# Designing a Minibinder Against Rho

The target is the transcription termination factor Rho from Desulfovibrionales, possibly only one domain of it.

Target sequence: MTAKELRELVIEKIPQITGASGMSKEELVAAIKDVFGIVEGEGAVSPYKKQITSMKKDMAGLREERLKASSRKEREILRKKINKLKKRSRRLARAV

Starting design, the first reference: SGREARRAIDEAIRDVRSSFASRSEKRMLIRHLRSMRAEEPPDPVSVELLILITRYPIPQAMRAALQ

Modelled complex:
């Protein structure tokens, strides 16, 4: 892929990076890492970690609803929702 | 090395397939990853950049999946 093609993808997918049209490949890598907070040893919280935490909170709410559910059918529906979020959370955690 | 780059690209393809991105977005990203994988050798900076791009759009798909 050319630098132009990669730059266009950055502009489309990561609009938070201002001035990407004038950046080299190396500058874009550094800018994306800065946005993600992927600086080793600084304790920065990555955007994916915030989303994983939010998903875990949502799963806890679904588990609470399942405990309160009065029918097997309702519990099964909630169990499937919890499992779907678990899969997504694990996949997102692996991506970081 | 080219071997390491291809391994990293293969991992990124798996992550895109399991992501919350739309079907059309997944297809587009995988097409680019495969095209770069076929280069001899792929440019290491371009590989790193494309992999970062594929991982960053996940937050948008994640928000849609949680609504």
């Amino acid at each position: 892929m050319t630098a132009k093609e990669l730059r266009e993808l950055v502009i489309e997918k990561i609009p938070q990076i201002t001035g990407a049209s004038g950046m080299s490949k190396e500058e874009l890598v550094a800018a994306i890492k800065d946005v993600f907070g992927i600086v080793e040893g600084e304790g920065a919280v990555s955007p994916y970690k915030k989303q994983i935490t939010s998903m875990k909170k949502d799963m806890a709410g679904l588990r609470e609803e399942r405990l309160k559910a009065s029918s097997r059918k309702e519990r099964e529906i909630l169990r499937k929702k919890i499992n779907k979020l678990k899969k997504r959370s694990r996949r997102l955690a692996r991506a970081v | 090395s080219g071997r390491e780059a291809r391994r990293a690209i293969d991992e990124a393809i798996r992550d895109v397939r399991s992501s919350f991105a739309s079907r059309s977005e997944k297809r587009m990203l995988i097409r680019h990853l495969r095209s770069m994988r076929a280069e001899e050798p792929p440019d290491p900076v371009s590989v790193e950049l494309l992999i970062l791009i594929t991982r960053y759009p996940i937050p948008q798909a994640m928000r849609a999946a949680l609504q």

Every structure and binding outcome below is computed, judged from modelled complexes and never measured.

## The binder's second and third helices, near target M1 and Q16

M36D, E39D, Y56L and M62F, applied together to this binder, were predicted to yield a much looser binder of the target, so the reference stayed as it was. In the reference, M36 on helix 2 lay against the target's M1, and E39 in the following loop hydrogen-bonded to M1's backbone. On helix 3, Y56 touched I14, Q16, V35 and F36 and hydrogen-bonded to Q16, while M62 met Q51 and L92. The variant's placement was too uncertain to show new contacts. One plausible factor is that leucine has no hydroxyl with which to replace tyrosine's hydrogen bond.

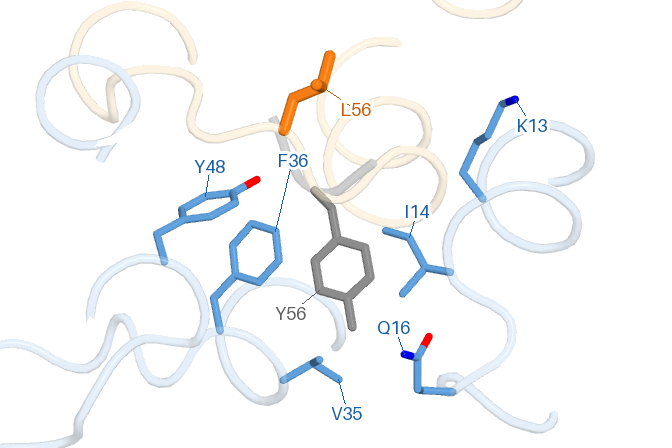
Close-up of Y56L near target residues I14, Q16, V35 and F36, with the old side chain gray, the new one orange and the target blue. The close-ups each come from a single predicted structure, whose polar contacts are dashed; some don't hold up in repeat predictions, and the text doesn't count them.

The next variant, carrying S18V, F20L, L50F and L66F, was scored against the same reference, and its predicted binding was judged worse. The reference was kept. S18 on helix 1 and F20 in the loop after it had no steady target contact at this stage. On helix 3, L50 sat against M1 and L6, and L66 against M55. No reliable pose emerged, so the cause is open; phenylalanine's extra bulk at position 50 may have been hard to fit.

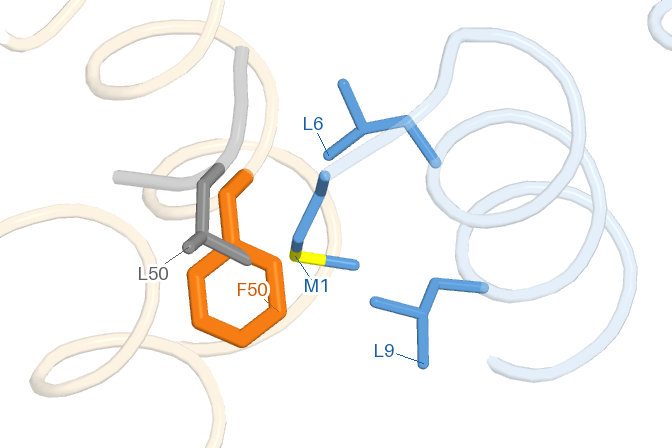
Close-up of L50F beside target residues M1, L6 and L9.

All told, the variant with L52A and Y56F was predicted to bind the target far more weakly, and it was set aside. Both positions are on helix 3. L52 had covered V29, I32 and the carbon chain of K33, while Y56 had the contacts already described. The modelled pose was again unreliable. Alanine offers much less nonpolar surface than leucine, which probably hurt, though the two substitutions cannot be separated.

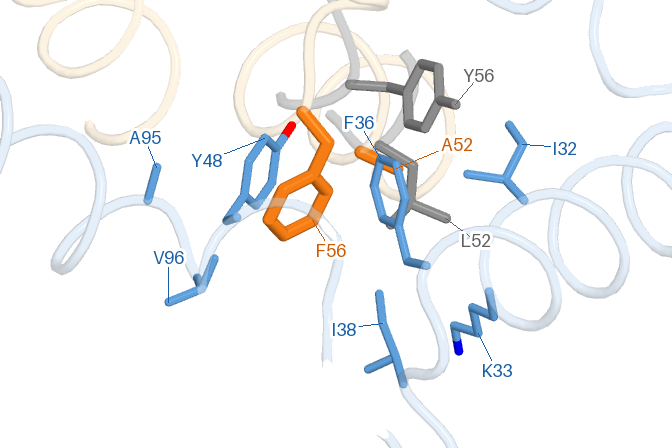
Close-up of L52A and Y56F among target residues I32, K33 and F36.

## Helix 3, from target K25 to A95

In the presence of V45I and P59K, binding to the target appeared enhanced in the predictions, and this variant became the reference. I45 kept V45's contacts with K25 and E26. P59 had only grazed Y48, whereas K59 reached F36 and hydrogen-bonded to the backbone of A95. The pose also shifted, bringing the binder's M28 to K13 and R55 to F36, while S46 and L66 lost packing. The new lysine contacts are a likely contributor, but the pair was tested together.

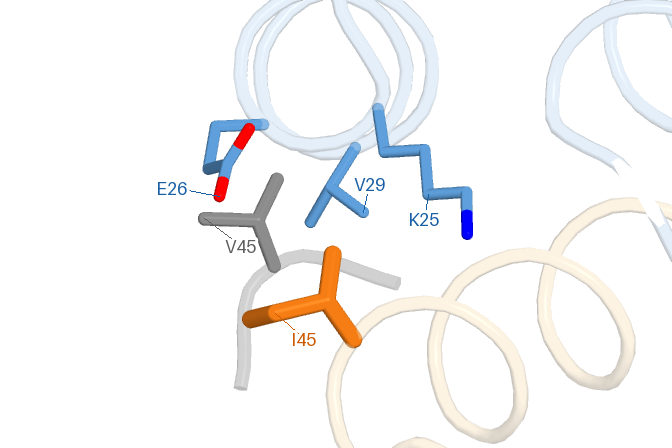
Close-up of V45I beside target residues K25, E26 and V29.

For the variant with Y56F and K59F, the predicted binding affinity declined, and the reference remained in place. F56 kept only F36 from the tyrosine's set of contacts and lost the hydrogen bond to Q16. F59 had no steady contact, giving up both F36 and the bond to A95's backbone. The pose moved, and M28 and R55 lost their recent gains. Removing two polar groups that had made hydrogen bonds is a reasonable explanation.

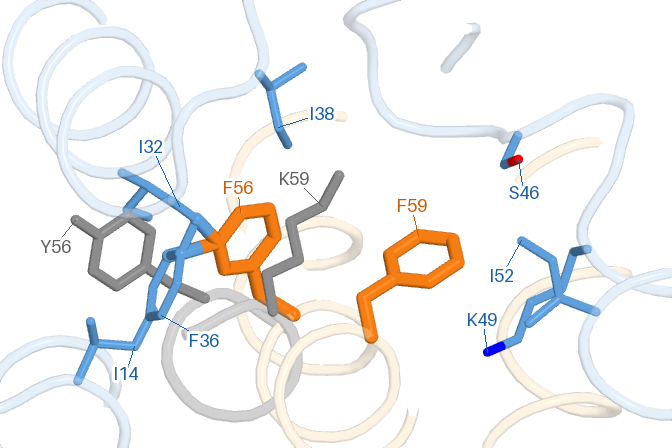
Close-up of Y56F and K59F near target residues I14, I32 and F36.

Against the target, the variant with I45L and L49S was predicted to perform far worse than the reference, which was retained. I45 had rested on K25 and E26, and L49, one turn further along helix 3, on L6, K25, L28 and V29. No dependable pose was available for the replacements. Serine would put a polar group among mostly nonpolar neighbors, a likely handicap, although I45L may have contributed.

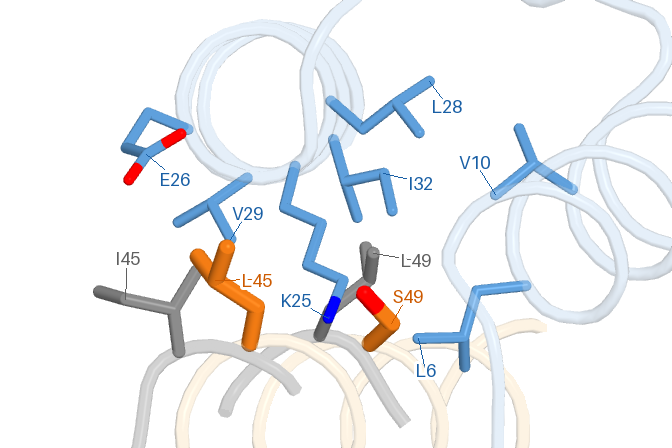
Close-up of I45L and L49S around target residues K25, E26, L28 and V29.

L49F and R63H, applied to this binder, were predicted to yield a much looser binder of the target. Neither was carried forward. L49 had the same four neighbors as before, and R63, near the end of helix 3, hydrogen-bonded to Y48. The replacement contacts could not be read with confidence. Phenylalanine is larger than leucine and may have crowded this site, but the loss of arginine could also have mattered.

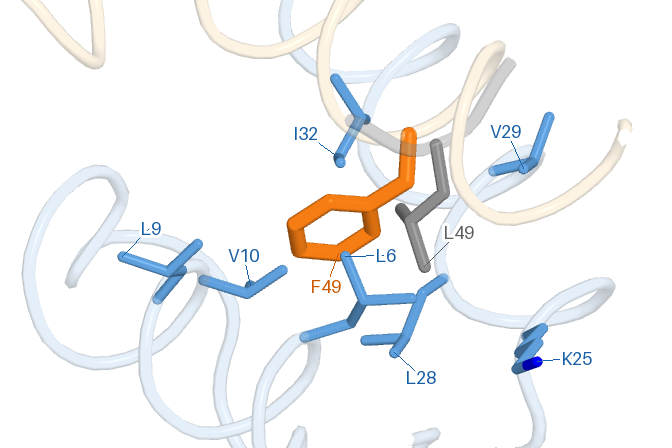
Close-up of L49F among target residues L6, K25, L28 and V29.

## Helix 2 at target E5, and the binder's helix 1 side

The variant with S35R and M62A was scored against the reference, and its predicted binding was judged better; it became the new reference. S35 on helix 2 had made no steady contact, while R35 touched M1 and formed a salt bridge with E5. On helix 3, A62 kept M62's contact with A95 but lost L92. The opposite charges of R35 and E5 offer a simple explanation, with the share due to M62A unknown.

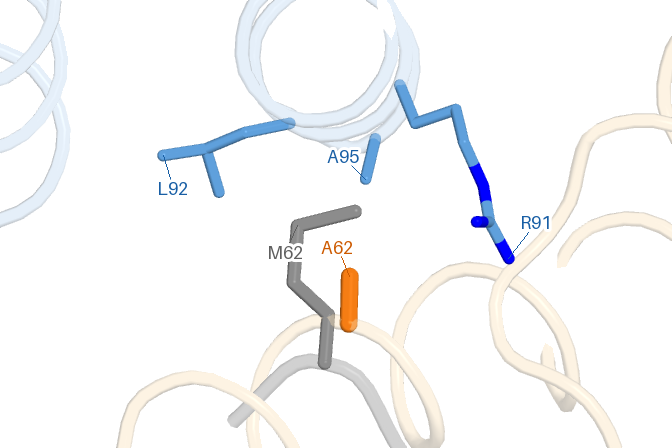
Close-up of M62A near target residues R91, L92 and A95.

All told, the variant with M36L, L49I, L50R and L66F was predicted to bind the target far more weakly, leaving the reference unchanged. M36 had touched M1; L49 had lined L6, K25, L28 and V29; L50 had met M1 and L6; and L66 had met Y48 and L92. The new pose was not trustworthy. Arginine at position 50 would bring a charge to the nonpolar side chains of M1 and L6, a probable problem, but four changes came at once.

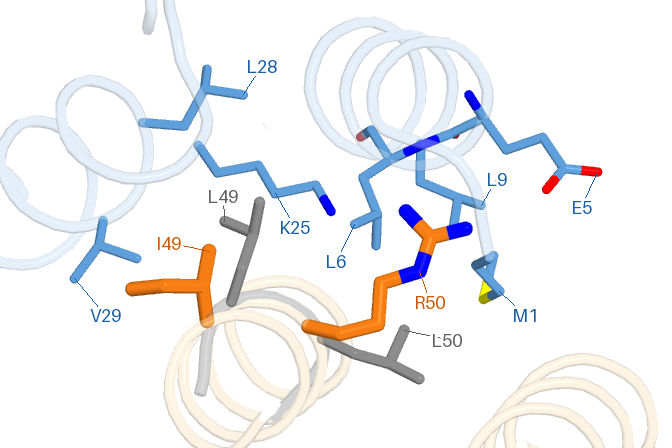
Close-up of L49I and L50R among target residues M1, L6, L28 and V29.

In the presence of F20Q and R63M, binding to the target appeared diminished in the predictions, and the earlier design was kept. F20 now lay against R91, and Q20 lost that contact. M63 still touched Y48, as R63 had, but L66 no longer did. The missing aromatic contact at R91 may explain part of the decline.

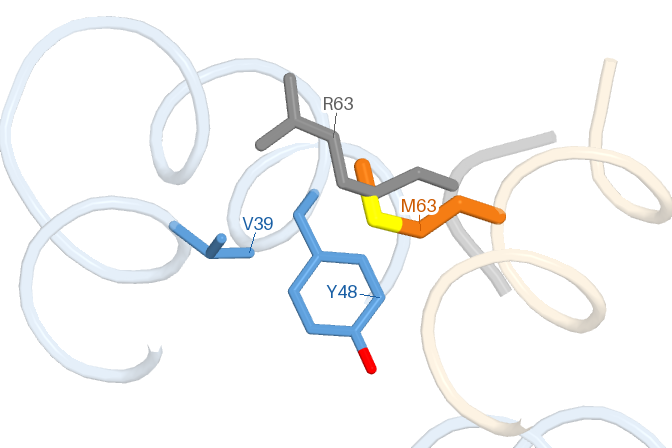
Close-up of R63M beside target residues V39 and Y48.

For the variant with S18A, M36I, I45T and P57V, the predicted binding affinity improved, and all four substitutions entered the reference. A18 kept its backbone hydrogen bond to R91 but lost the serine side chain's bond to R94. I36 only brushed M1, and T45 kept K25 and E26 but not V29. V57 on helix 3 gained contact with K13, while M28, I53 and Y56 lost theirs with that lysine. These mixed changes do not clearly explain the gain.

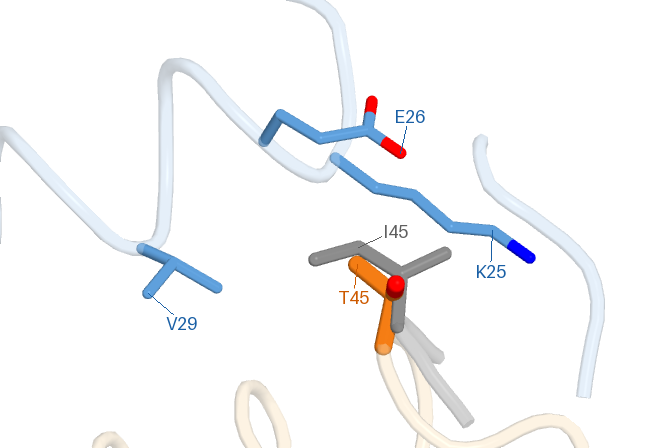
Close-up of I45T near target residues K25, E26 and V29.

## Charged contacts and the ends of the helices

Against the target, the variant with R35A and R55H was predicted to perform worse than the reference, and it was not adopted. A35 had no steady contact, so the salt bridge between R35 and E5 was gone. On helix 3, H55 had only a marginal contact with F36, where R55 had packed. Loss of the charge pair is a likely cause, with R55H a possible second one.

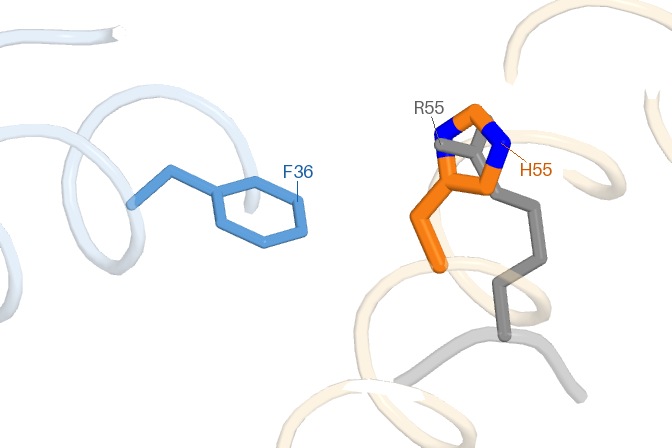
Close-up of R55H beside target residue F36.

M28F, S46F, L49I and L52H, applied to this binder, were predicted to yield a much looser binder of the target, and the reference held. M28 on helix 2 had lightly touched L9 and K13. On helix 3, S46 had hydrogen-bonded to K25, L49 had its usual four neighbors, and L52 had covered V29, I32, K33 and F36. The variant had no dependable pose. Histidine is more polar than leucine and may suit this nonpolar patch poorly, but the bundle hides each contribution.

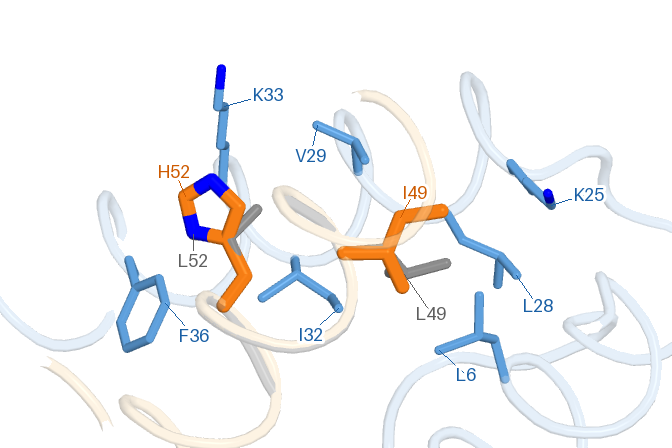
Close-up of L49I and L52H around target residues L28, V29, I32 and F36.

The variant with E11L, E25I, A62Y and L66A was scored against the reference, and its predicted binding was judged worse, so none of its changes were kept. E11 on helix 1 had barely met R94, and L11 did not. On helix 2, I25 lost E25's salt bridge with K13. Y62 moved to K56, and A66 had only faint contacts in place of L66's packing on Y48, Q51 and L92. The pose shifted, and F20 and R63 lost contacts too. An uncharged isoleucine cannot replace the salt bridge, which probably contributed.

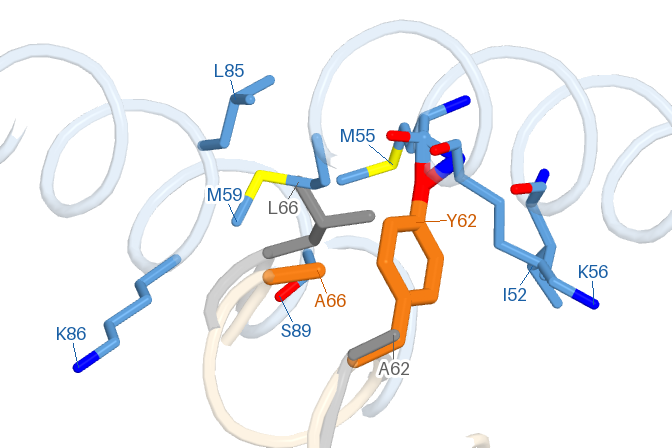
Close-up of A62Y and L66A near target residues M55, K56, K86 and S89.

## Helix 3 against target L6 to F36, and the loop at R91

All told, the variant with L49A and K59G was predicted to bind the target about as strongly as the reference, which was retained. A49 kept only L6 from leucine's contacts, and G59 lost F36 and the hydrogen bonds to the backbone of A95 and V96. Elsewhere, I36 met M1, S46 hydrogen-bonded to M1's backbone and I53 touched I32, though L50 left L6. Those gains may have offset the losses.

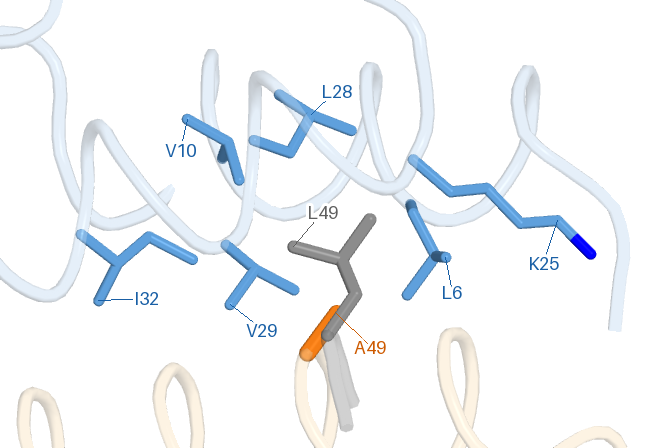
Close-up of L49A among target residues L6, K25, L28 and V29.

In the presence of A18W, F20D, E48F and L52V, binding to the target appeared greatly diminished in the predictions, and the variant was dropped. W18 lost the backbone bond to R91, and D20 lost contact with R91 and L92. On helix 3, F48 touched V29 and K33 but could not keep E48's salt bridge with K33, while V52 held only I32 and F36. The pose shifted, with M28 gaining L9 and T45, L50 and Y56 each losing a contact. The broken charge pair is one likely cause among several.

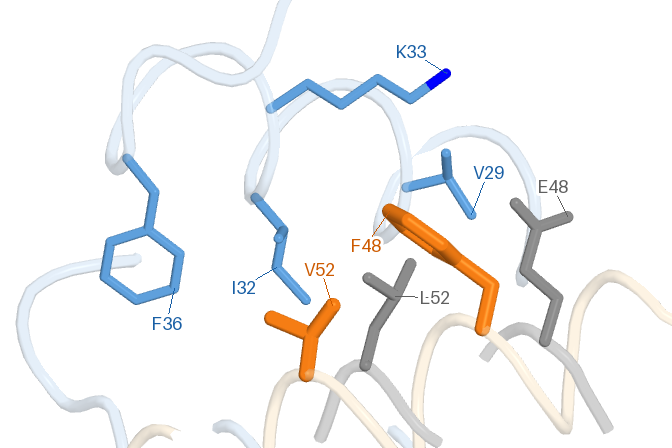
Close-up of E48F and L52V beside target residues V29, I32, K33 and F36.

For the variant with F20H and T45A, the predicted binding affinity declined, and the reference was unchanged. H20 lost F20's contacts with R91 and L92, and A45 kept K25 but not E26. M28 gained L9 and S46 gained packing on K25, while L66 lost Y48. Histidine's greater polarity may suit the loop position less well than phenylalanine, though T45A could share the blame.

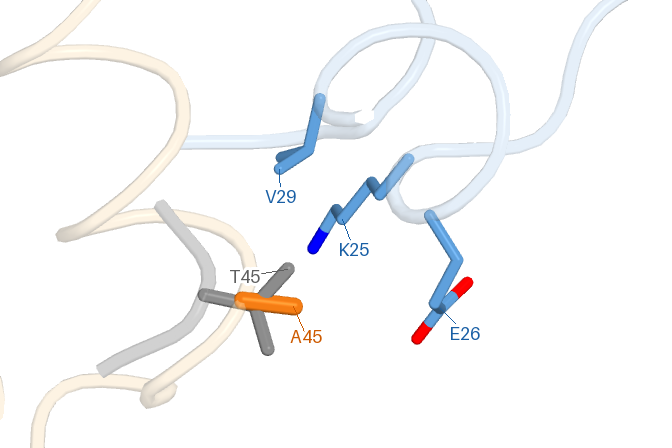
Close-up of T45A near target residues K25, E26 and V29.

## The final complex

The best design by prediction is the variant that brought in S18A, M36I, I45T and P57V, on top of the earlier S35R, P59K and M62A. It was predicted to bind far better than the starting design.

Final design: SGREARRAIDEAIRDVRASFASRSEKRMLIRHLRRIRAEEPPDPTSVELLILITRYVIKQAARAALQ

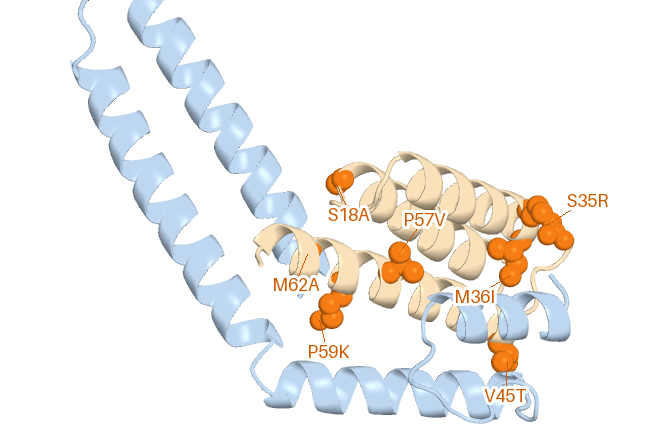
The whole final complex, with the target pale blue, the binder pale orange and the side chains that differ from the start shown as orange spheres.

## What this target wants from a binder

The predictions favor a third helix that presents a nonpolar stripe to the target. Leucine is the safest choice at binder position 52, facing V29, I32, K33 and F36, since alanine, histidine and valine all came with large losses. Leucine also looks best at 50 and 66. Position 49 is less strict: serine, phenylalanine and isoleucine accompanied large losses, yet alanine, paired with K59G, roughly held even.

Y56 should stay a tyrosine, able to pack and to hydrogen-bond to Q16. K59 appears useful but not essential, and a small residue at 62 looks preferable to a bulky aromatic one. F20 in the loop favors a nonpolar aromatic side chain against R91 and L92.

Around this stripe, charge should match charge: acids at 25 and 48 for the target's K13 and K33, and a base at 35 for E5. Nearly all these lessons come from substitutions made together, so they are best treated as strong starting assumptions, not settled rules.